Student: Which surface of the target, the bacterial co-chaperonin GroES, does this nanobody cover? Here are the sequences.

Target: MKIQPLGDRVVVKPIEQESKTKSGIIIPDTVEKEKPEQAEVLAVGPGKMLENGQRQIMEVQVGQKVMFKKWAPDEVEIDKQKYLIIKSEDVIAIVE

Starting nanobody: QVQLQESGGGLVQAGGSLRLSCAASGSFDVVLEMGWYRQAPGKLRELVAAILLSGSATYADSVKGRFTISRDNAKNTVYLQMNSLKAEDTAVYYCNAWVGYPGYIEEYWGQGTQVTVSS

Modelled complex:
Amino acid sequence: MKIQPLGDRVVVKPIEQESKTKSGIIIPDTVEKEKPEQAEVLAVGPGKMLENGQRQIMEVQVGQKVMFKKWAPDEVEIDKQKYLIIKSEDVIAIVE
Amino acid sequence: QVQLQESGGGLVQAGGSLRLSCAASGSFDVVLEMGWYRQAPGKLRELVAAILLSGSATYADSVKGRFTISRDNAKNTVYLQMNSLKAEDTAVYYCNAWVGYPGYIEEYWGQGTQVTVSS
Repeated sequence: MKIQPLGDRVVVKPIEQESKTKSGIIIPDTVEKEKPEQAEVLAVGPGKMLENGQRQIMEVQVGQKVMFKKWAPDEVEIDKQKYLIIKSEDVIAIVE
Repeated sequence: QVQLQESGGGLVQAGGSLRLSCAASGSFDVVLEMGWYRQAPGKLRELVAAILLSGSATYADSVKGRFTISRDNAKNTVYLQMNSLKAEDTAVYYCNAWVGYPGYIEEYWGQGTQVTVSS
């Protein structure tokens, strides 16, 4: 299968997150459900075509870890694994 | 084109161990995700484990604690250490990879390697 993200779309693979802080404080389930999700970037679109004929500069790169809004992505299941397609505007941060 | 070459399968007694290897070769920018699937006769192919370029790994519930996936990014090679093998682990094991190119990713499969666990 071949996946080519269009416009400002980014294909990412979700990463599991820790549910505890370093101090051992247990994070309540409600707070955990509100946390931004993290994923690894697999493919980056060319950017939206702008009115001046130039492409939007994409700030994310393949291989980076990113945070995004939990309900922003579209899910794609391939061979029983989840992949996410998200808009660049819904990416909150790059995690180094 | 990308080729995936599996090795390390074979016959082993229950409770034993095997280590599978799979090397990616060909023309590509980066191997992004590598993993192992298995298929027993008359069953659907199922995920066993997968590992991202960063080393973040996912496991099927049935193999957690017994199997360990790892990768050598310099060699574009994925490994599956299979411990405490059971008869239910008998299957053909397929290497899988998502390979990066400019602007897209593409999925590739190996030919498979047989793992047989005797009781």

Tutor: It covers several strands and their neighbouring loops. The target offers a hydrophobic patch around Met1, Ile3, Leu42, Ile78 and Tyr83, along with polar partners in Lys13, Glu40, Asp79 and Gln81. Numbering runs sequentially along each chain, without an antibody scheme. All structures and binding effects here are computed, not measured.

Student: The first round is L52H. How does it affect the thermodynamic favourability of binding?

Tutor: Predicted favourability drops sharply. In the binder's CDR2, Leu52 rests against the target's Lys13 and Glu40. With histidine, the nanobody cannot be placed reliably, so its new contacts are unknown. Those charged target residues have hydrocarbon stems, which may suit leucine better than a polar ring.

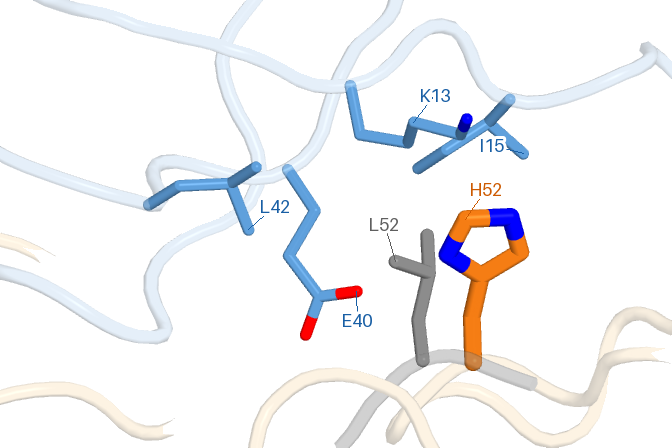
L52H, with the old side chain in gray, the new one in orange, and target residues Lys13, Ile15, Glu40 and Leu42 in blue. Here and below, any dashes link polar atoms that lie close in one sampled model; the description keeps to bonds found in a majority of the models.

Student: Does the variant with L32Y and G103S hold on to the target more tightly?

Tutor: Seemingly not; its predicted grip loosens greatly. Leu32 in CDR1 meets the target's Leu42 and Val62, while Gly103 in CDR3 only grazes the target. The variant has no dependable binding geometry. Tyrosine may be too bulky, but either replacement could be responsible.

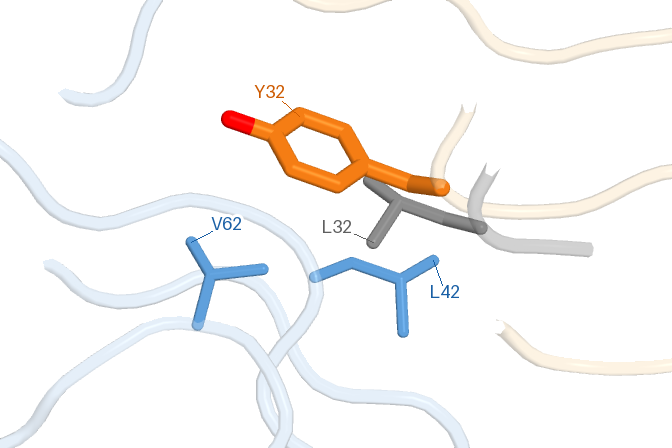
L32Y beside the target's Leu42 and Val62.

Student: True or false: S54Y would cost the binder some of its binding.

Tutor: True, binding is predicted to weaken. Ser54 in CDR2 hydrogen-bonds to the target's Glu40 through both backbone and side chain. Where tyrosine would sit is uncertain, but its hydroxyl probably lies too far out to stand in for serine's.

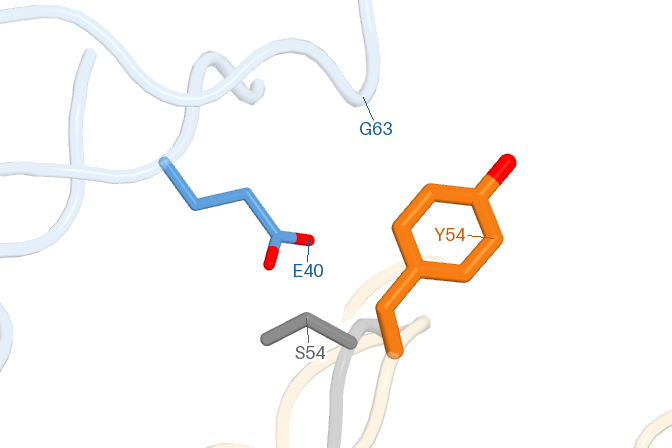
S54Y with the target's Glu40 and Gly63.

Student: What does W98F do to the favourability of binding?

Tutor: It goes down steeply in the prediction. Trp98 in CDR3 lies against the target's Met1, Ile3, Ile78 and Tyr83, and hydrogen-bonds to that tyrosine. No trustworthy complex emerges with phenylalanine, which is smaller and lacks the ring NH, so both coverage and bonding may matter.

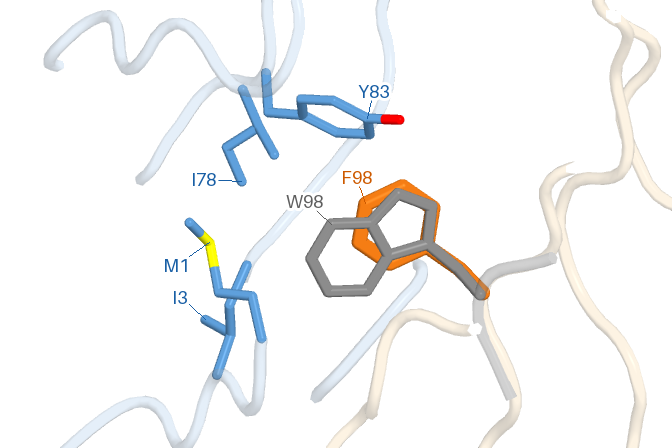
W98F among the target's Met1, Ile3, Ile78 and Tyr83.

Student: Does the L52F variant hold on more tightly?

Tutor: Apparently not; its modelled grip is far looser. Leucine's contacts with the target's Lys13 and Glu40 give way to an unsettled placement. Since histidine also fares badly, I infer that shape matters here, and hydrophobicity alone is not enough.

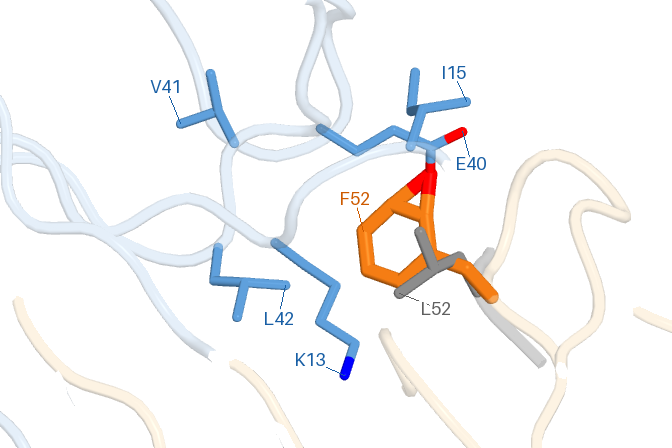
L52F near the target's Lys13, Ile15, Glu40 and Leu42.

Student: True or false: S54N would sacrifice some binding.

Tutor: True, a large loss is predicted. Asparagine can form hydrogen bonds, but may not reproduce serine's short reach to the target's Glu40. That remains a guess, because the variant's position on the target is unclear.

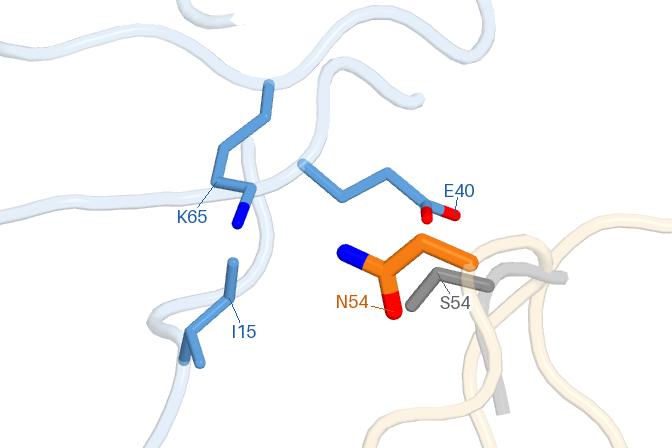
S54N with the target's Ile15, Glu40 and Lys65.

Student: How does favourability respond to G103N together with I105Q?

Tutor: It is predicted to fall a long way. Ile105 in CDR3 pairs its backbone with the target's Ile3 and nestles against that residue, Leu42 and Ala43. A polar amide probably suits this greasy spot poorly, though there is no reliable structure, and losing the binder's flexible Gly103 could contribute.

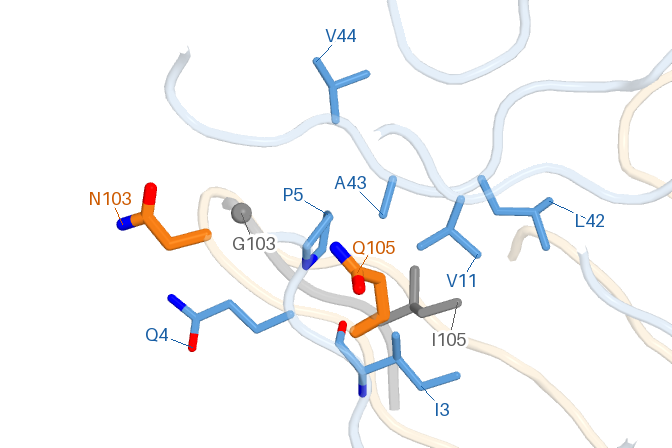
I105Q and G103N laid onto the earlier design's pose, with the target's Ile3, Gln4, Pro5, Leu42 and Ala43.

Student: Do E33T and I105L give a tighter hold?

Tutor: Seemingly not; the expected hold is much weaker. Glu33 in CDR1 forms a salt bridge with the target's Lys13 and a hydrogen bond with its Tyr83. Threonine may fall short of both, while leucine branches differently from the binder's Ile105. The complex is too uncertain to show which matters.

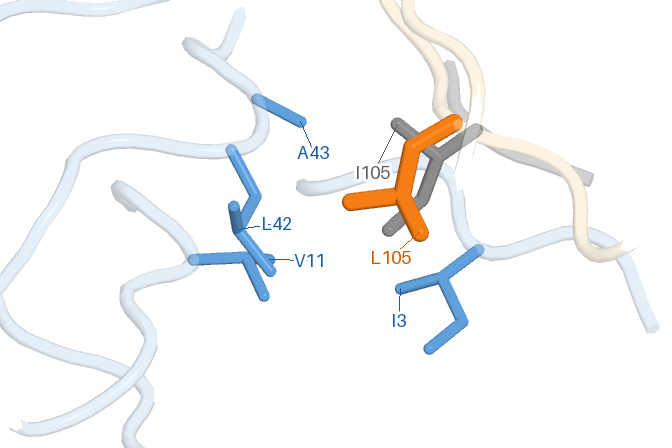
I105L beside the target's Ile3, Val11, Leu42 and Ala43.

Student: True or false: A50P with S56F would cost some binding.

Tutor: False; the binder gains predicted binding. Both sit in CDR2. Ala50 hardly reaches the target's Gln81, whereas proline settles against it. Ser56 contacts the target's Ile15, and phenylalanine extends that contact to Glu16. Fuller packing plausibly helps, though neither replacement can take sole credit. Both are carried forward, and this variant succeeds the starting nanobody as the best design so far.

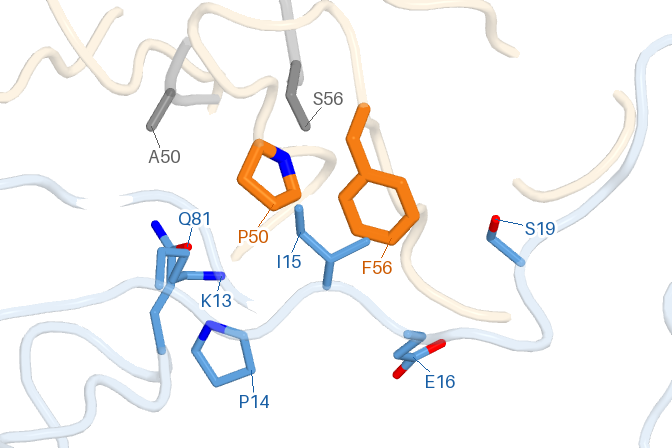
S56F and A50P with the target's Ile15, Glu16 and Gln81.

Student: On that design, how do S54F and W98Y affect favourability?

Tutor: Computed favourability drops heavily. Phenylalanine lacks the hydroxyl that Ser54 offers the target's Glu40, and tyrosine may cover the patch around the target's Ile3 and Ile78 less well than Trp98. No clear arrangement emerges, and either change could do the damage.

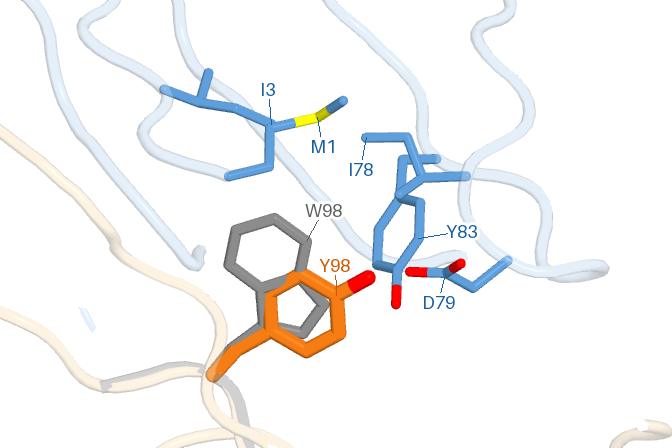
W98Y laid onto the earlier design's pose, with the target's Met1, Ile3, Ile78 and Tyr83.

Student: Does the variant with L53Q and E106S cling more tightly?

Tutor: It seems not; its predicted grip loosens. Position 53 in CDR2 keeps its backbone hydrogen bond to the target's Glu40. In CDR3, Glu106 lies along the target's Lys2, which serine only brushes. The salt bridge from framework Arg45 to the target's Asp79 also disappears, so the cost may be partly indirect.

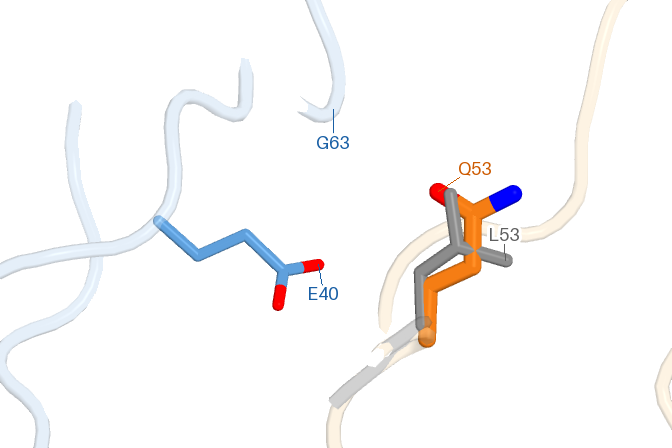
L53Q near the target's Glu40 and Gly63.

Student: True or false: F56W would give up some binding.

Tutor: False; predicted binding stays about the same. Tryptophan meets the target's Ile15 and Glu16 just as phenylalanine does, so the larger ring seems to add nothing useful. The binder keeps Phe56.

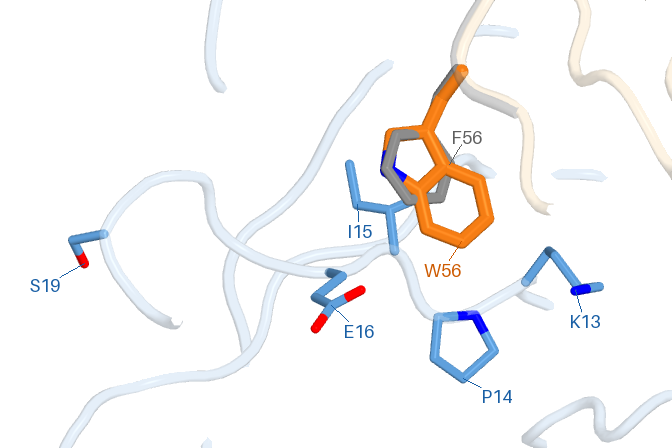
F56W alongside the target's Pro14, Ile15 and Glu16.

Student: What happens to favourability with E107D?

Tutor: It goes down sharply in the prediction. Glu107 in CDR3 pairs its backbone with the target's Met1 and sits near the like-charged Asp79 of the target. Aspartate keeps both features and adds a hydrogen bond to the Met1 backbone, while the binder's Glu33 gains packing against the target's Lys13. These contacts do not explain the loss.

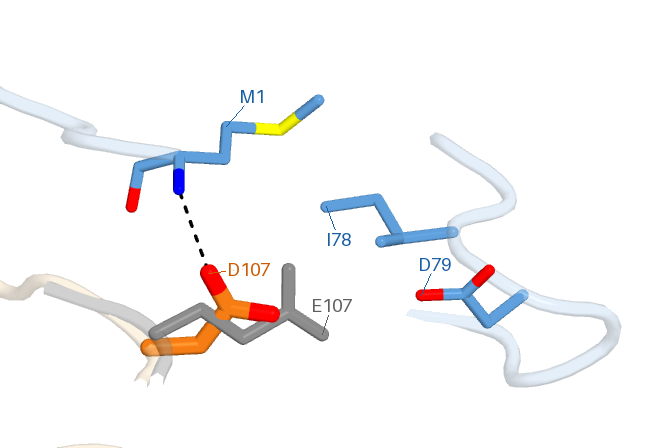
E107D with the target's Met1, Ile78 and Asp79.

Student: Does the E33Q variant hold on more firmly?

Tutor: Seemingly not; its modelled grip is far weaker. The salt bridge to the target's Lys13 and the contacts with its Tyr83 are exchanged for a hydrogen bond to its Gln81. Elsewhere, the binder's Tyr37 loses its hydrogen bond to the target's Asp79 backbone, and its Pro50 and Trp109 lose their packing against the target's Gln81 and Asp79, respectively. That wider loosening may account for the size of the drop.

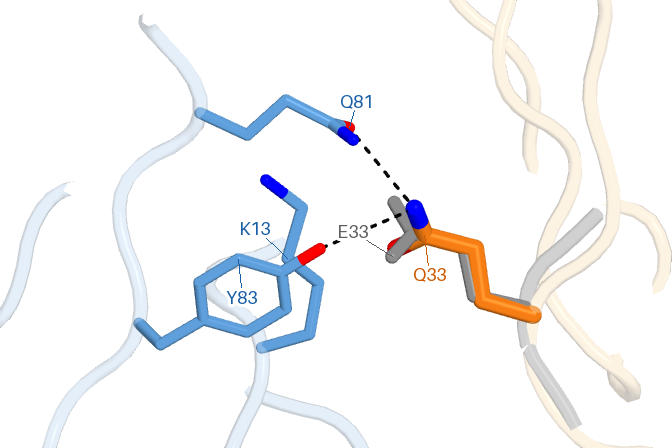
E33Q among the target's Lys13, Gln81 and Tyr83.

Student: True or false: L32V would cost the binder some binding.

Tutor: False; it is expected to gain binding, and Val32 joins the best design so far. Leucine touches the target's Leu42 and Val62, while valine keeps only Leu42. A lost contact does not itself explain a gain, but a compact side chain might let CDR1 sit more comfortably.

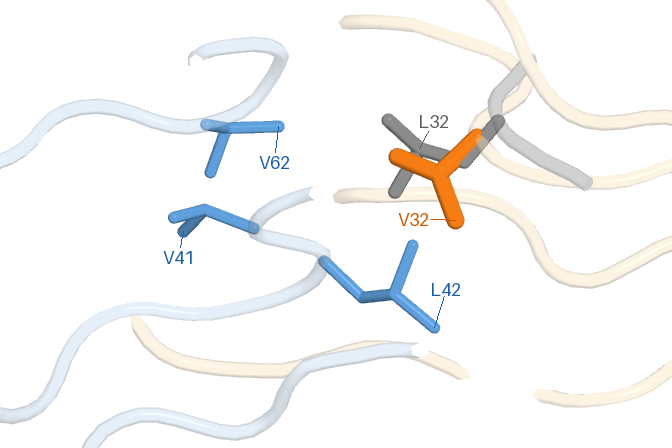
L32V beside the target's Val41, Leu42 and Val62.

Student: From there, how is favourability affected by E33Q with G103R?

Tutor: It is predicted to go up, and both replacements are kept. Gln33 gives up the salt bridge, but here it hydrogen-bonds to the target's Lys13, Gln81 and Tyr83. Arg103 reaches the target's Pro46, whereas glycine only skims the surface. Glutamine therefore looks better connected than in its earlier round. Val32, Arg103 or both might allow that; this round cannot separate them.

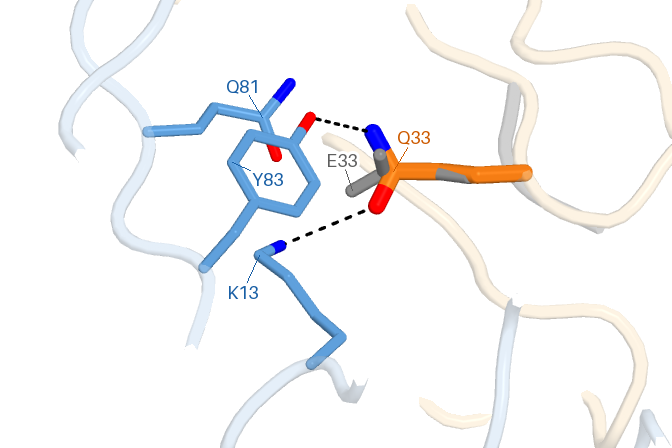
E33Q with the target's Lys13, Gln81 and Tyr83.

Student: Does combining S54Y and E106S tighten the hold?

Tutor: Apparently not; the computed hold slackens. Tyr54 leans on the target's Gly63 and loses serine's hydrogen bonds to its Glu40. Ser106 trades contact with the target's Lys2 for a hydrogen bond to its Met1 backbone, and the binder's Arg103 comes off the target's Pro46. The lost Glu40 bonds are a likely cause, since S54Y alone also sets the starting design back.

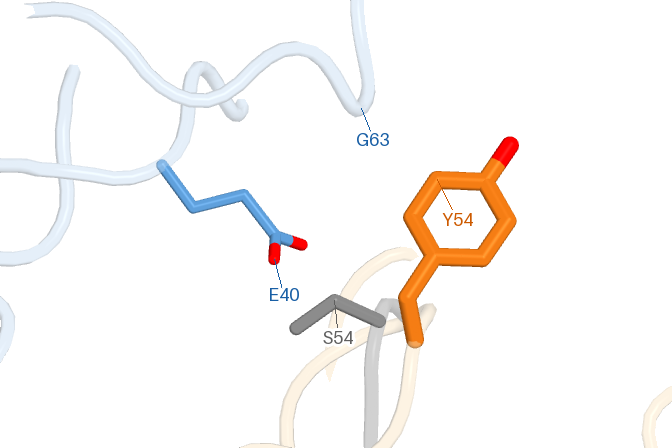
S54Y next to the target's Glu40 and Gly63.

Student: True or false: F56S with R103G would lose some binding.

Tutor: False; predicted binding is roughly retained. Phe56's contact with the target's Ile15 fades to a light touch, and Arg103's contact with its Pro46 goes. Unless the two effects cancel, neither contact seems essential, and the binder's Gln33 appears workable without the arginine. With no clear gain, the best design so far keeps Phe56 and Arg103.

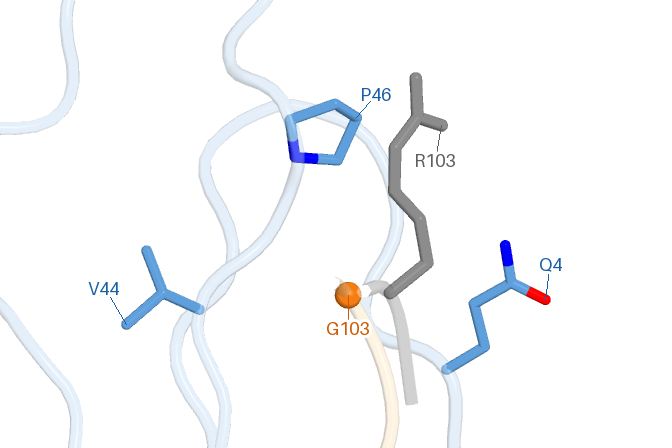
R103G near the target's Gln4, Val44 and Pro46.

Student: How does V32L affect the favourability of binding?

Tutor: Predicted favourability goes down, so valine stays. Leucine keeps the target's Leu42 and regains its Val62, and the binder's Ile105 gains packing against the target's Ile3. Again the contacts do not explain the outcome, but swaps in both directions favour the smaller residue.

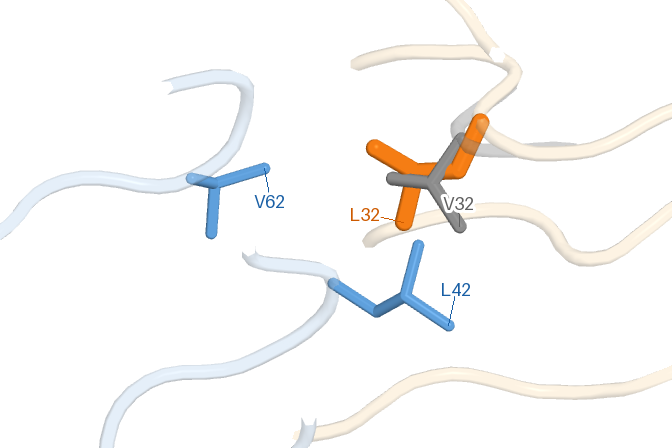
V32L beside the target's Leu42 and Val62.

Student: Which design comes out best overall?

Tutor: The one carrying L32V, E33Q, A50P, S56F and G103R. Its predicted binding is far better than the starting nanobody's, and its interface is modelled with confidence.

Final nanobody: QVQLQESGGGLVQAGGSLRLSCAASGSFDVVVQMGWYRQAPGKLRELVAPILLSGFATYADSVKGRFTISRDNAKNTVYLQMNSLKAEDTAVYYCNAWVGYPRYIEEYWGQGTQVTVSS

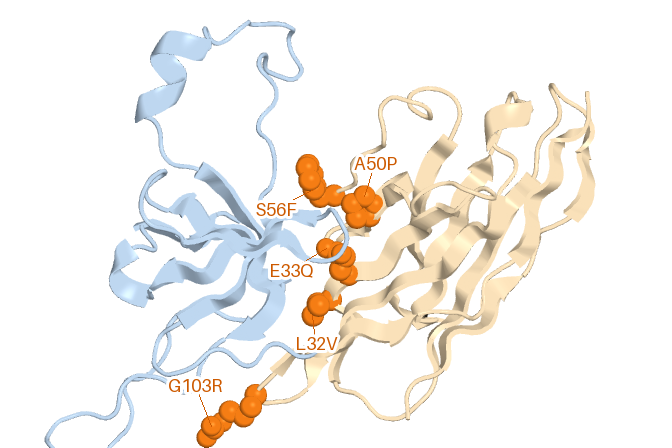
The whole final complex, with the target in pale blue, the binder in pale orange, and side chains that differ from the start as orange spheres.

Student: So what does this target want from a binder?

Tutor: The predictions favour a CDR3 that pairs its backbone with the target's N-terminus through Ile105 and Glu107, while Trp98 covers the target's Met1, Ile3, Ile78 and Tyr83. In CDR2 they favour an aliphatic Leu52 and a small Ser54 that hydrogen-bonds to the target's Glu40. Framework Tyr37 and Arg45 engage the target's Asp79, though no round replaces them.

In CDR1, they favour a compact Val32 against the target's Leu42. Position 33 seems to need a polar side chain that reaches the target's Lys13 and Tyr83, which glutamine manages only in some settings. The binder's Pro50, Phe56 and Arg103 arrive in paired gains, and the last two can be removed together with little predicted change.

The predictions argue against rings at binder position 52, larger side chains at 54, smaller aromatics at 98 and a shorter acid at 107. Replacing Ile105 or Glu106 also looks risky, although that evidence comes only from paired replacements.